# A nanobody against the helical face of a HigB toxin

The surface covered in this study is one face of a type II toxin-antitoxin system HigB family toxin from Pasteurellaceae. It combines two helical segments with neighbouring loops and a short piece of strand, and it mixes charged, polar and hydrophobic side chains. The binder is a 121-residue nanobody (VHH).

Target sequence: MIILGKNKLYAYVKKHPNAKSSIEDWIAIMETVQFKKPQDIKDCFRSVDFLAKNHCIFNISGNNHRLFVKVVYVAGNMIVRWIGTHSEYDKVDFNKLIDKGESNETIN

Starting nanobody: EVQLVESGGGLVQAGGSLRLSCAASGRTSGILMIGWFRQAPGKERTFVARILWLAPYTYYADSVKGRFTISRDNAKNTVYLQMNSLKPEDTAIYYCAAQVGWNGDDEFDYWGQGTQVTVSS

Modelled complex:
Amino acid sequence: MIILGKNKLYAYVKKHPNAKSSIEDWIAIMETVQFKKPQDIKDCFRSVDFLAKNHCIFNISGNNHRLFVKVVYVAGNMIVRWIGTHSEYDKVDFNKLIDKGESNETIN
Amino acid sequence: EVQLVESGGGLVQAGGSLRLSCAASGRTSGILMIGWFRQAPGKERTFVARILWLAPYTYYADSVKGRFTISRDNAKNTVYLQMNSLKPEDTAIYYCAAQVGWNGDDEFDYWGQGTQVTVSS
Repeated sequence: MIILGKNKLYAYVKKHPNAKSSIEDWIAIMETVQFKKPQDIKDCFRSVDFLAKNHCIFNISGNNHRLFVKVVYVAGNMIVRWIGTHSEYDKVDFNKLIDKGESNETIN
Repeated sequence: EVQLVESGGGLVQAGGSLRLSCAASGRTSGILMIGWFRQAPGKERTFVARILWLAPYTYYADSVKGRFTISRDNAKNTVYLQMNSLKPEDTAIYYCAAQVGWNGDDEFDYWGQGTQVTVSS
């Protein structure tokens, strides 16, 4: 997969050094493996939450951090939308982020 | 349903080298990552190195970086740990482990029996 928005991951690692090795592993896996459908992600990742419009939430460093992405299967892209701590994750309405992100991404 | 067998351990003098092997069998097509860990007497098991099963991505603990090299032979389903410039502190039982599902941490699903490495001064 091609990862778009990797700068969010690098910025997060500067603030949260304990996430570094897990984020680097996640990047390496994503750049090596091609996922063509949601089941391919399930086969590779033990714990992943699937949301609307091909959005996923990954666990990073066990339950300490959450990574929210949009998957564009036909293009082979992973779009990093948000990353945060578990406590920040509990406060986010991801359905609103999905709706907002779709409005900001030109559908045409 | 992955079996792992380590080999290549032994006694070596400080400054010497050893090459460990980890042979994988069973459902190897599901392996995501292979790692090496070590456990010294009376201590907790610690991470040494890991490699992606399908790509040349590697990651090392700081204590071994520059001295140890992890590699893979796809044709033999075998992962190697080349250990150079060995120190008495490297004395431990060395385990290989396989990860078949990633969950954002270093937890591995299948473990080998271990091979003893002893570095004498």

Residues are numbered sequentially along each chain, without an antibody numbering scheme. On the target, one helix runs through S21 to T32 and another includes K42 to C44. F45 and R46 lie in a loop, I60 in a strand, and S61 and G62 in the loop after it.

All structures and outcomes here are computed rather than measured, with each change in binding judged from the variant's predicted interface. Every trial makes replacements in the best nanobody so far, called the reference.

## 1. G101K

G101 lies in CDR3. Its contacts are unknown, because the starting nanobody cannot be placed reliably on the target.

The predicted interface after G101K is plausibly more stable, and this variant becomes the reference. The lysine hydrogen-bonds to the backbone of target K42 and lies against D43, C44, F45 and R46. Lysine offers a long hydrocarbon stem and a charged tip suited to the exposed carbonyls at a helix end, so it probably supplies an anchor that glycine cannot.

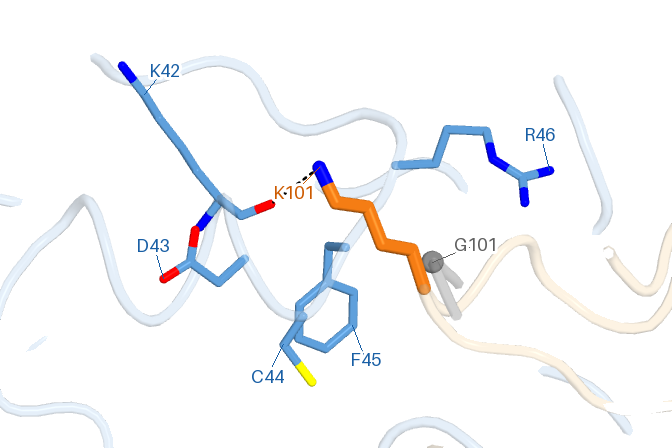
G101K beside target K42, D43, C44, F45 and R46, with the old side chain in gray, the new one in orange and target residues in blue. Only one of the repeated predictions is pictured each time, with dashes for its possible hydrogen bonds; the text goes by what most predictions agree on, which may be fewer bonds.

## 2. L32I

L32, in the nanobody's CDR1, only grazes target I29 and C44.

Swapped into the reference, L32I is predicted to impair binding and is not kept. The variant has no dependable placement. Isoleucine moves the side-chain branch closer to the backbone, but such faint contacts do not explain the loss.

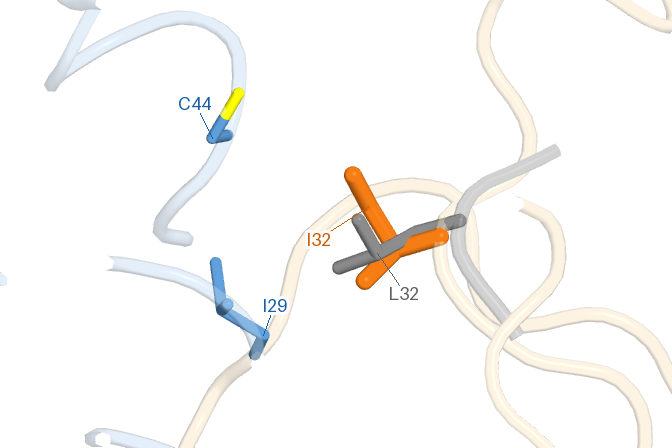
L32I with target I29 and C44.

## 3. Y57R and Y59F

Both tyrosines belong to CDR2. Y57 hydrogen-bonds to target D25 and rests against D25 and A28, while Y59 leans on target S21.

In silico, the pair should lower affinity, so the reference stands. The model no longer settles on a binding mode. Arginine trades a ring for a flexible, charged chain and phenylalanine lacks the hydroxyl, but their effects cannot be separated.

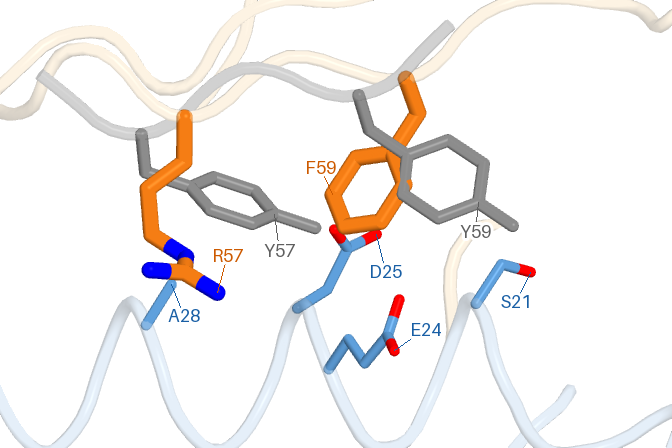
Y57R and Y59F with target S21, E24, D25 and A28.

## 4. L52V

L52, in CDR2, sits against A28 on the target's helix.

The predicted consequence of L52V for complex formation is a large loss, and leucine stays. The complex can no longer be modelled with confidence. Valine is shorter by a carbon and may fail to reach the helix.

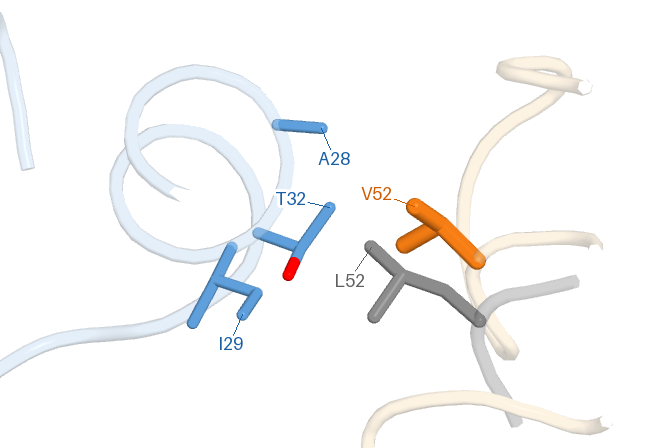
L52V with target A28, I29 and T32.

## 5. Y57N and W102F

Y57 of CDR2 touches target D25 and A28, with a hydrogen bond to D25. W102 of CDR3 nestles among target S22, D25, W26, I29, F45 and I60, and its backbone hydrogen-bonds to the backbones of C44 and R46.

This pair is an upgrade to predicted binding, and both replacements enter the reference. N57 keeps a hydrogen bond to D25 and adds one to the backbone of target E24. F102 retains the backbone bonds and the packing against D25, W26, I29 and F45.

The surroundings shift too. Nanobody L52 moves from target A28 to D25, and E107 forms a salt bridge with target R46. The contacts of nanobody R50 with S21 and of A55 with T32 lapse. Smaller side chains may let the loops seat better, though neither replacement can be credited alone.

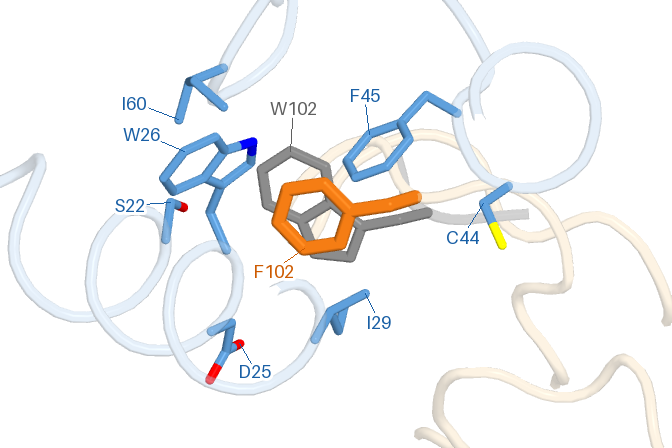
W102F among target S22, D25, W26, I29, C44, F45 and I60.

## 6. A55V

A55, in CDR2, just brushes target A28.

After A55V the modelled interface is plausibly much less stable, and the reference is unchanged. Valine makes only glancing contact with target A28 and T32. Nanobody L54 now rests on T32, but N57 loses its hydrogen bonds to E24 and D25. The extra bulk probably shifts CDR2, trading polar anchoring for a little packing.

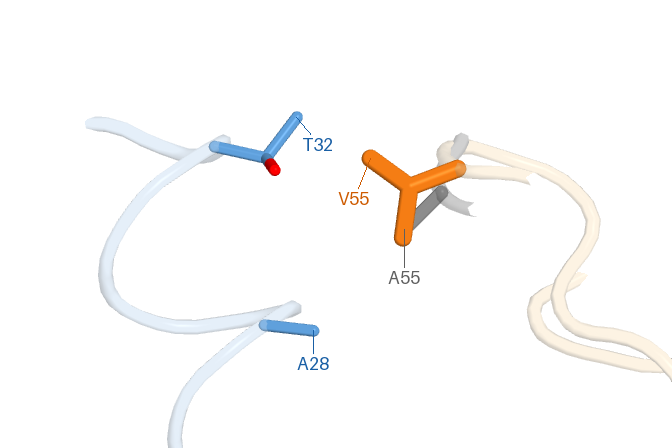
A55V with target A28 and T32.

## 7. L32P and F102K

In CDR1, L32 now rests on target C44. F102 fills the hollow lined by target D25, W26, I29 and F45, held by its backbone bonds to C44 and R46.

Together these replacements are expected to impair binding severely, and neither is kept. No reliable arrangement of the complex emerges. Proline may distort CDR1, and lysine brings a charge into largely hydrophobic surroundings. Either could be responsible.

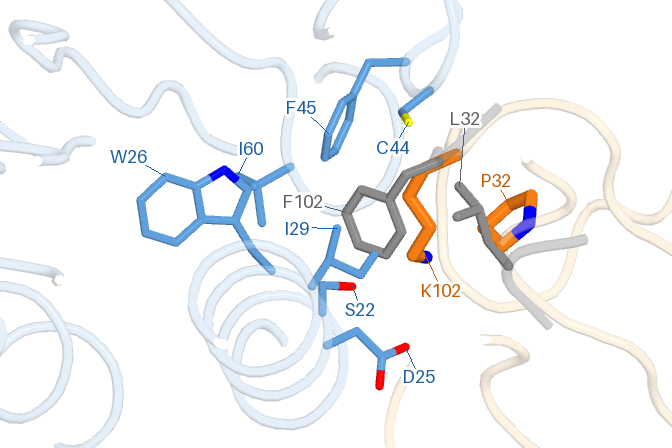
L32P and F102K with target S22, D25, W26, I29, C44, F45 and I60.

## 8. F102D

Here F102 alone is replaced, removing the ring that contacts target D25, W26, I29 and F45.

By computation, F102D should lower affinity sharply, so phenylalanine remains. The variant's position on the target is uncertain. Aspartate is too small and polar to reproduce the ring's packing, and its charge would probably be unwelcome near target D25.

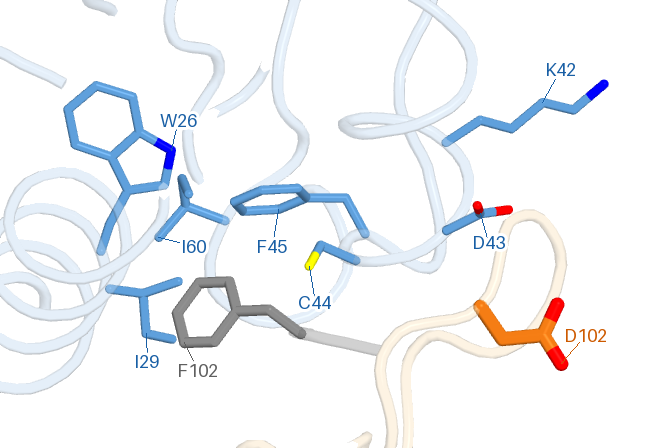
F102D, laid onto the earlier design's pose, with target W26, I29, K42, D43, C44, F45 and I60.

## 9. F102Y

This replacement adds a hydroxyl to the same ring, in the hollow between the target's helix and F45.

For the predicted complex, F102Y amounts to a loss and is set aside. Tyrosine keeps the backbone bonds and the packing against D25, I29 and F45. It gains a hydrogen bond to the backbone of target S22 but gives up contact with W26. Accommodating the hydroxyl may pull the ring from its best seat, at a cost the new bond does not repay.

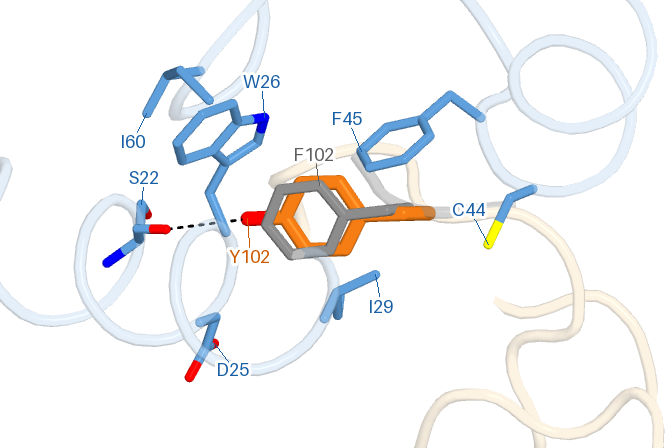
F102Y among target S22, D25, W26, I29, C44, F45 and I60.

## 10. N57L

N57, in CDR2, hydrogen-bonds to target D25 and to the backbone of E24.

N57L is a downgrade to modelled binding, and asparagine stays. Leucine merely lies against E24. Nanobody L54 gains packing on target T32 and Y59 a hydrogen bond to E24, apparently without making up the difference. Since leucine is close to asparagine in size, this acidic patch seems to call for a polar group.

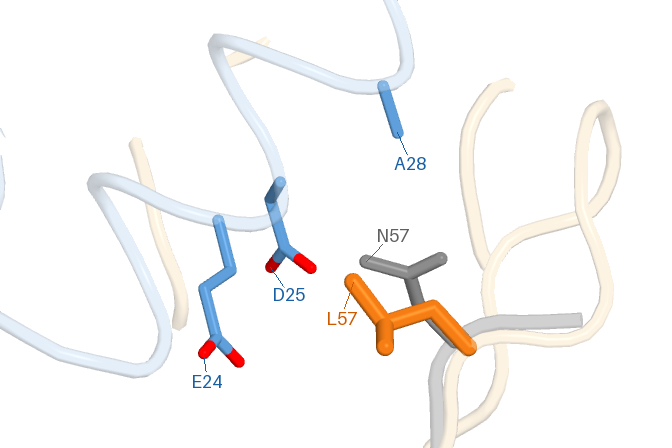
N57L with target E24, D25 and A28.

## 11. L32I

The replacement from trial 2 returns, now in a reference carrying N57 and F102. Here nanobody L32 rests on target C44.

The computed interface after L32I is plausibly more stable, and isoleucine joins the reference. It reaches both I29 and C44 of the target, while F102 gains contact with S22. The same replacement fared worse earlier, so its value evidently depends on context. The changes at positions 57 and 102 may have positioned CDR1 where isoleucine's shape fits.

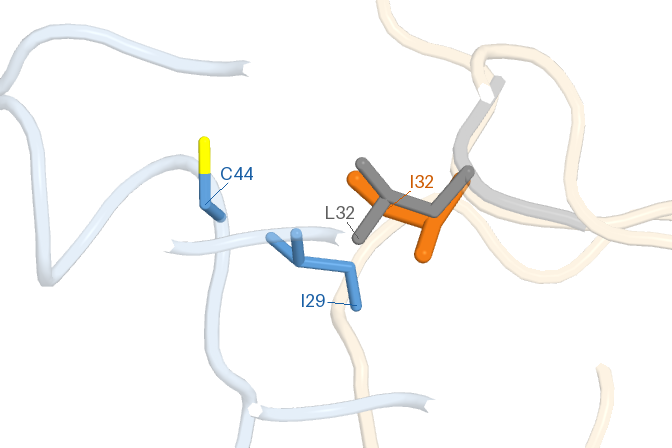
L32I with target I29 and C44.

## 12. R50N and N103Y

R50, in CDR2, forms a salt bridge with target D25. N103, in CDR3, lies against target R46 and shares a backbone hydrogen bond with S61.

Introduced into the reference, the pair is predicted to impair binding greatly and is dropped. The model cannot place the variant with confidence. Asparagine lacks arginine's charge and reach, and tyrosine may crowd R46, but the trial does not show which matters more.

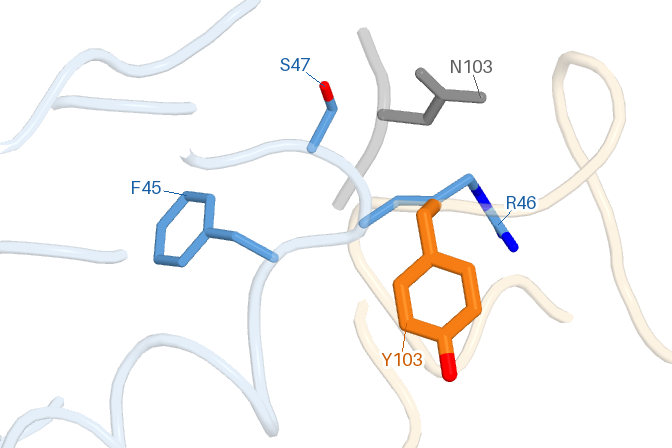
N103Y, laid onto the earlier design's pose, with target F45, R46 and S47.

## 13. N103V and G104L

In CDR3, N103 contacts target R46 and S61, and the backbone of G104 hydrogen-bonds to target S22 and S61.

In silico, these replacements should lower affinity substantially, and the reference holds. No well-defined complex results. Glycine allows close approach and backbone angles that leucine resists, while branched valine restricts the adjoining position. Either might disrupt the loop's hydrogen bonds.

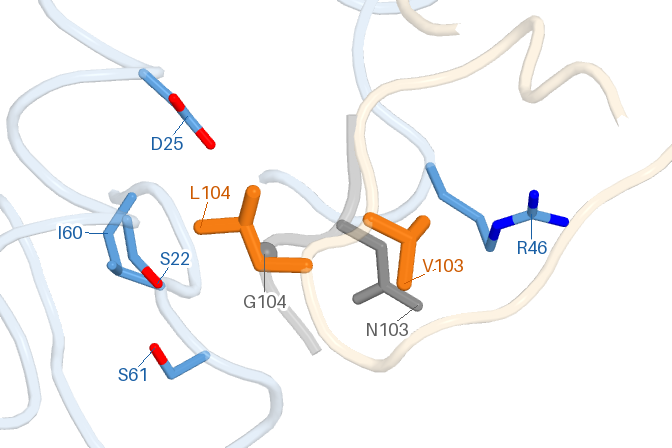
N103V and G104L with target S22, D25, R46, I60 and S61.

## 14. K101Y

K101 of CDR3 stretches along target D43 to R46. It hydrogen-bonds to the backbone of K42 and, through its own backbone, to R46.

The computed consequence of K101Y is a large loss in binding, so lysine is retained. Of those contacts, tyrosine keeps only the packing against R46. A new backbone bond between nanobody N103 and target G62 does not compensate. With glycine also inferior here, the position seems to need lysine's flexible reach and charged tip more than bulk.

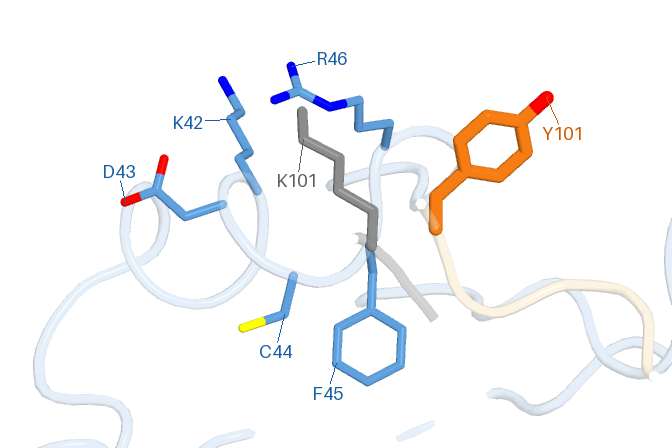
K101Y with target K42, D43, C44, F45 and R46.

## 15. I32Y and F102W

Nanobody I32 contacts target I29 and C44. F102 touches target S22, D25, W26, I29 and F45 and keeps its backbone bonds to C44 and R46.

The pair is a major downgrade to predicted binding and is not adopted. The binding mode becomes uncertain. Both positions border I29 and C44, so enlarging them together may overfill the space. Tryptophan was accommodated in an earlier reference and cannot be singled out.

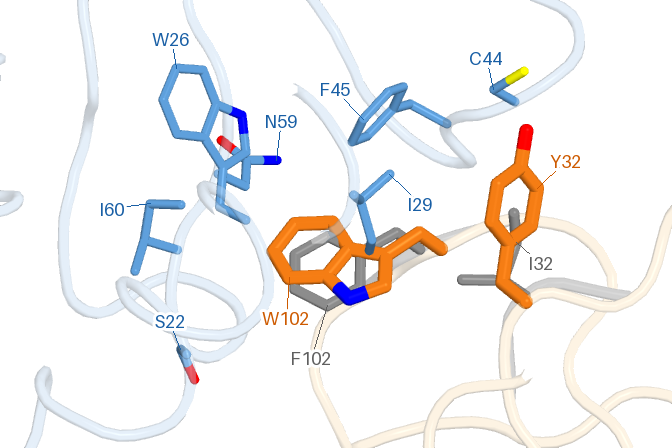
I32Y and F102W with target S22, W26, I29, C44, F45, N59 and I60.

## 16. L54N

L54, in CDR2, leans on T32 of the target's helix.

With L54N the predicted interface is plausibly about as stable as before, and the reference keeps leucine. Asparagine only skims T32. This contact probably lies at the rim of the interface and contributes little.

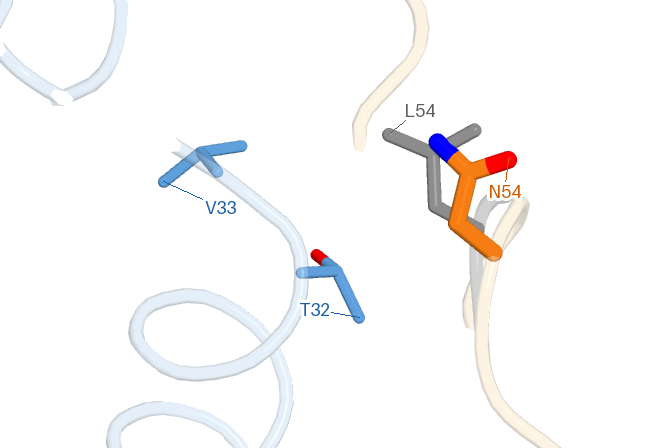
L54N with target T32 and V33.

## 17. N103D and D105G

Within CDR3, N103 rests against target R46 and makes its backbone bond to S61. D105 has only marginal contact with target S61 and G62.

Swapped in together, the replacements boost predicted binding and are carried forward. D103 preserves the asparagine's contacts and adds a salt bridge with R46, while G105 makes no consistent contact. Nanobody R50 regains its hydrogen bond to target S21, and F102 loses touch with S22. The salt bridge is an attractive explanation, but glycine may also relax the loop, and neither replacement is tested alone.

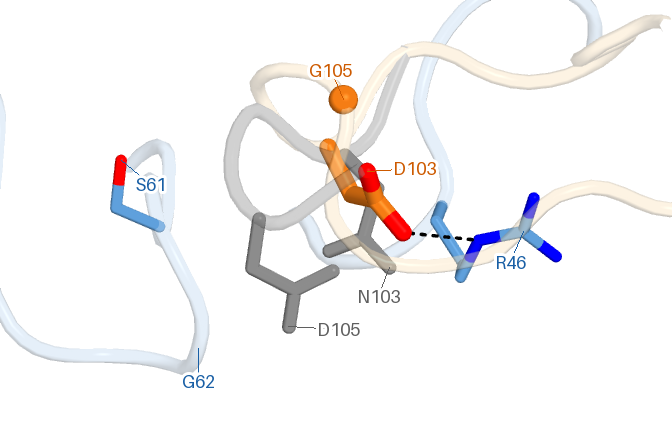
N103D and D105G with target R46, S61 and G62.

## 18. D109G

D109, in CDR3, forms a salt bridge with target R46.

By computation, D109G should lower affinity markedly, and aspartate stays. Glycine has no lasting contact with the target. The backbone hydrogen bonds from nanobody K101 and E107 to R46 also disappear, as does the bond from R50 to target S21. D109 probably holds the arginine in position for the rest of CDR3.

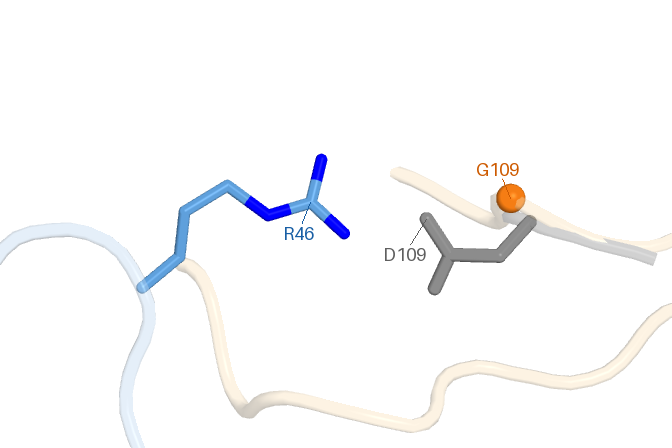
D109G with target R46.

## The resulting design

The best design overall is the reference from trial 17, carrying L32I, Y57N, G101K, W102F, N103D and D105G. Its predicted binding is far better than that of the starting nanobody, and its interface is modelled with confidence.

Final nanobody: EVQLVESGGGLVQAGGSLRLSCAASGRTSGIIMIGWFRQAPGKERTFVARILWLAPNTYYADSVKGRFTISRDNAKNTVYLQMNSLKPEDTAIYYCAAQVKFDGGDEFDYWGQGTQVTVSS

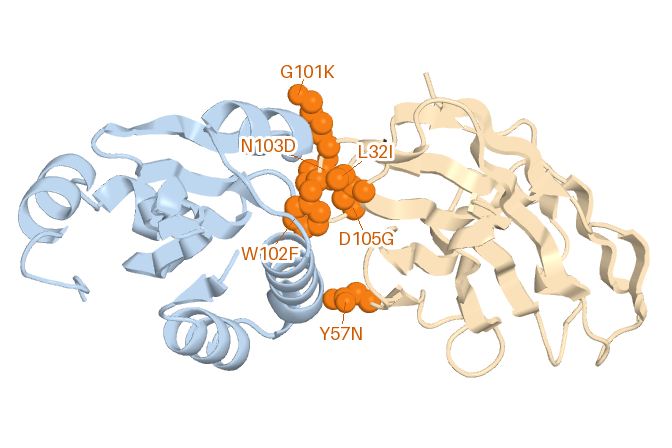
The whole final complex, with the target in pale blue, the nanobody in pale orange and the side chains that differ from the start as orange spheres.

## What this target asks of a binder

The predictions favor a CDR3 that grips the target from K42 to R46. Nanobody position 101 does best with lysine, which reaches the backbone of K42. Position 102 suits phenylalanine, seated against target W26, I29 and F45, while aspartate or tyrosine there weakens modelled binding. Target R46 is best met by acidic side chains, clearly at nanobody position 109 and probably at 103, supported by backbone hydrogen bonds.

Along the target's helix, the favored CDR2 pairs R50 and N57 with acidic D25, packs L52 against D25 and I29, and rests Y59 on S21. Position 55 is best kept small, whereas 54 tolerates either leucine or asparagine. In CDR1, isoleucine at 32 helps only in the later setting, with N57 and F102 present.

The predictions argue against shortening L52, putting a purely hydrophobic side chain at 57, enlarging 32 and 102 together, or replacing both 103 and 104 with branched hydrophobic residues. Above all, they favor preserving the nanobody's polar contacts with target D25 and R46 and the fit of the ring between them.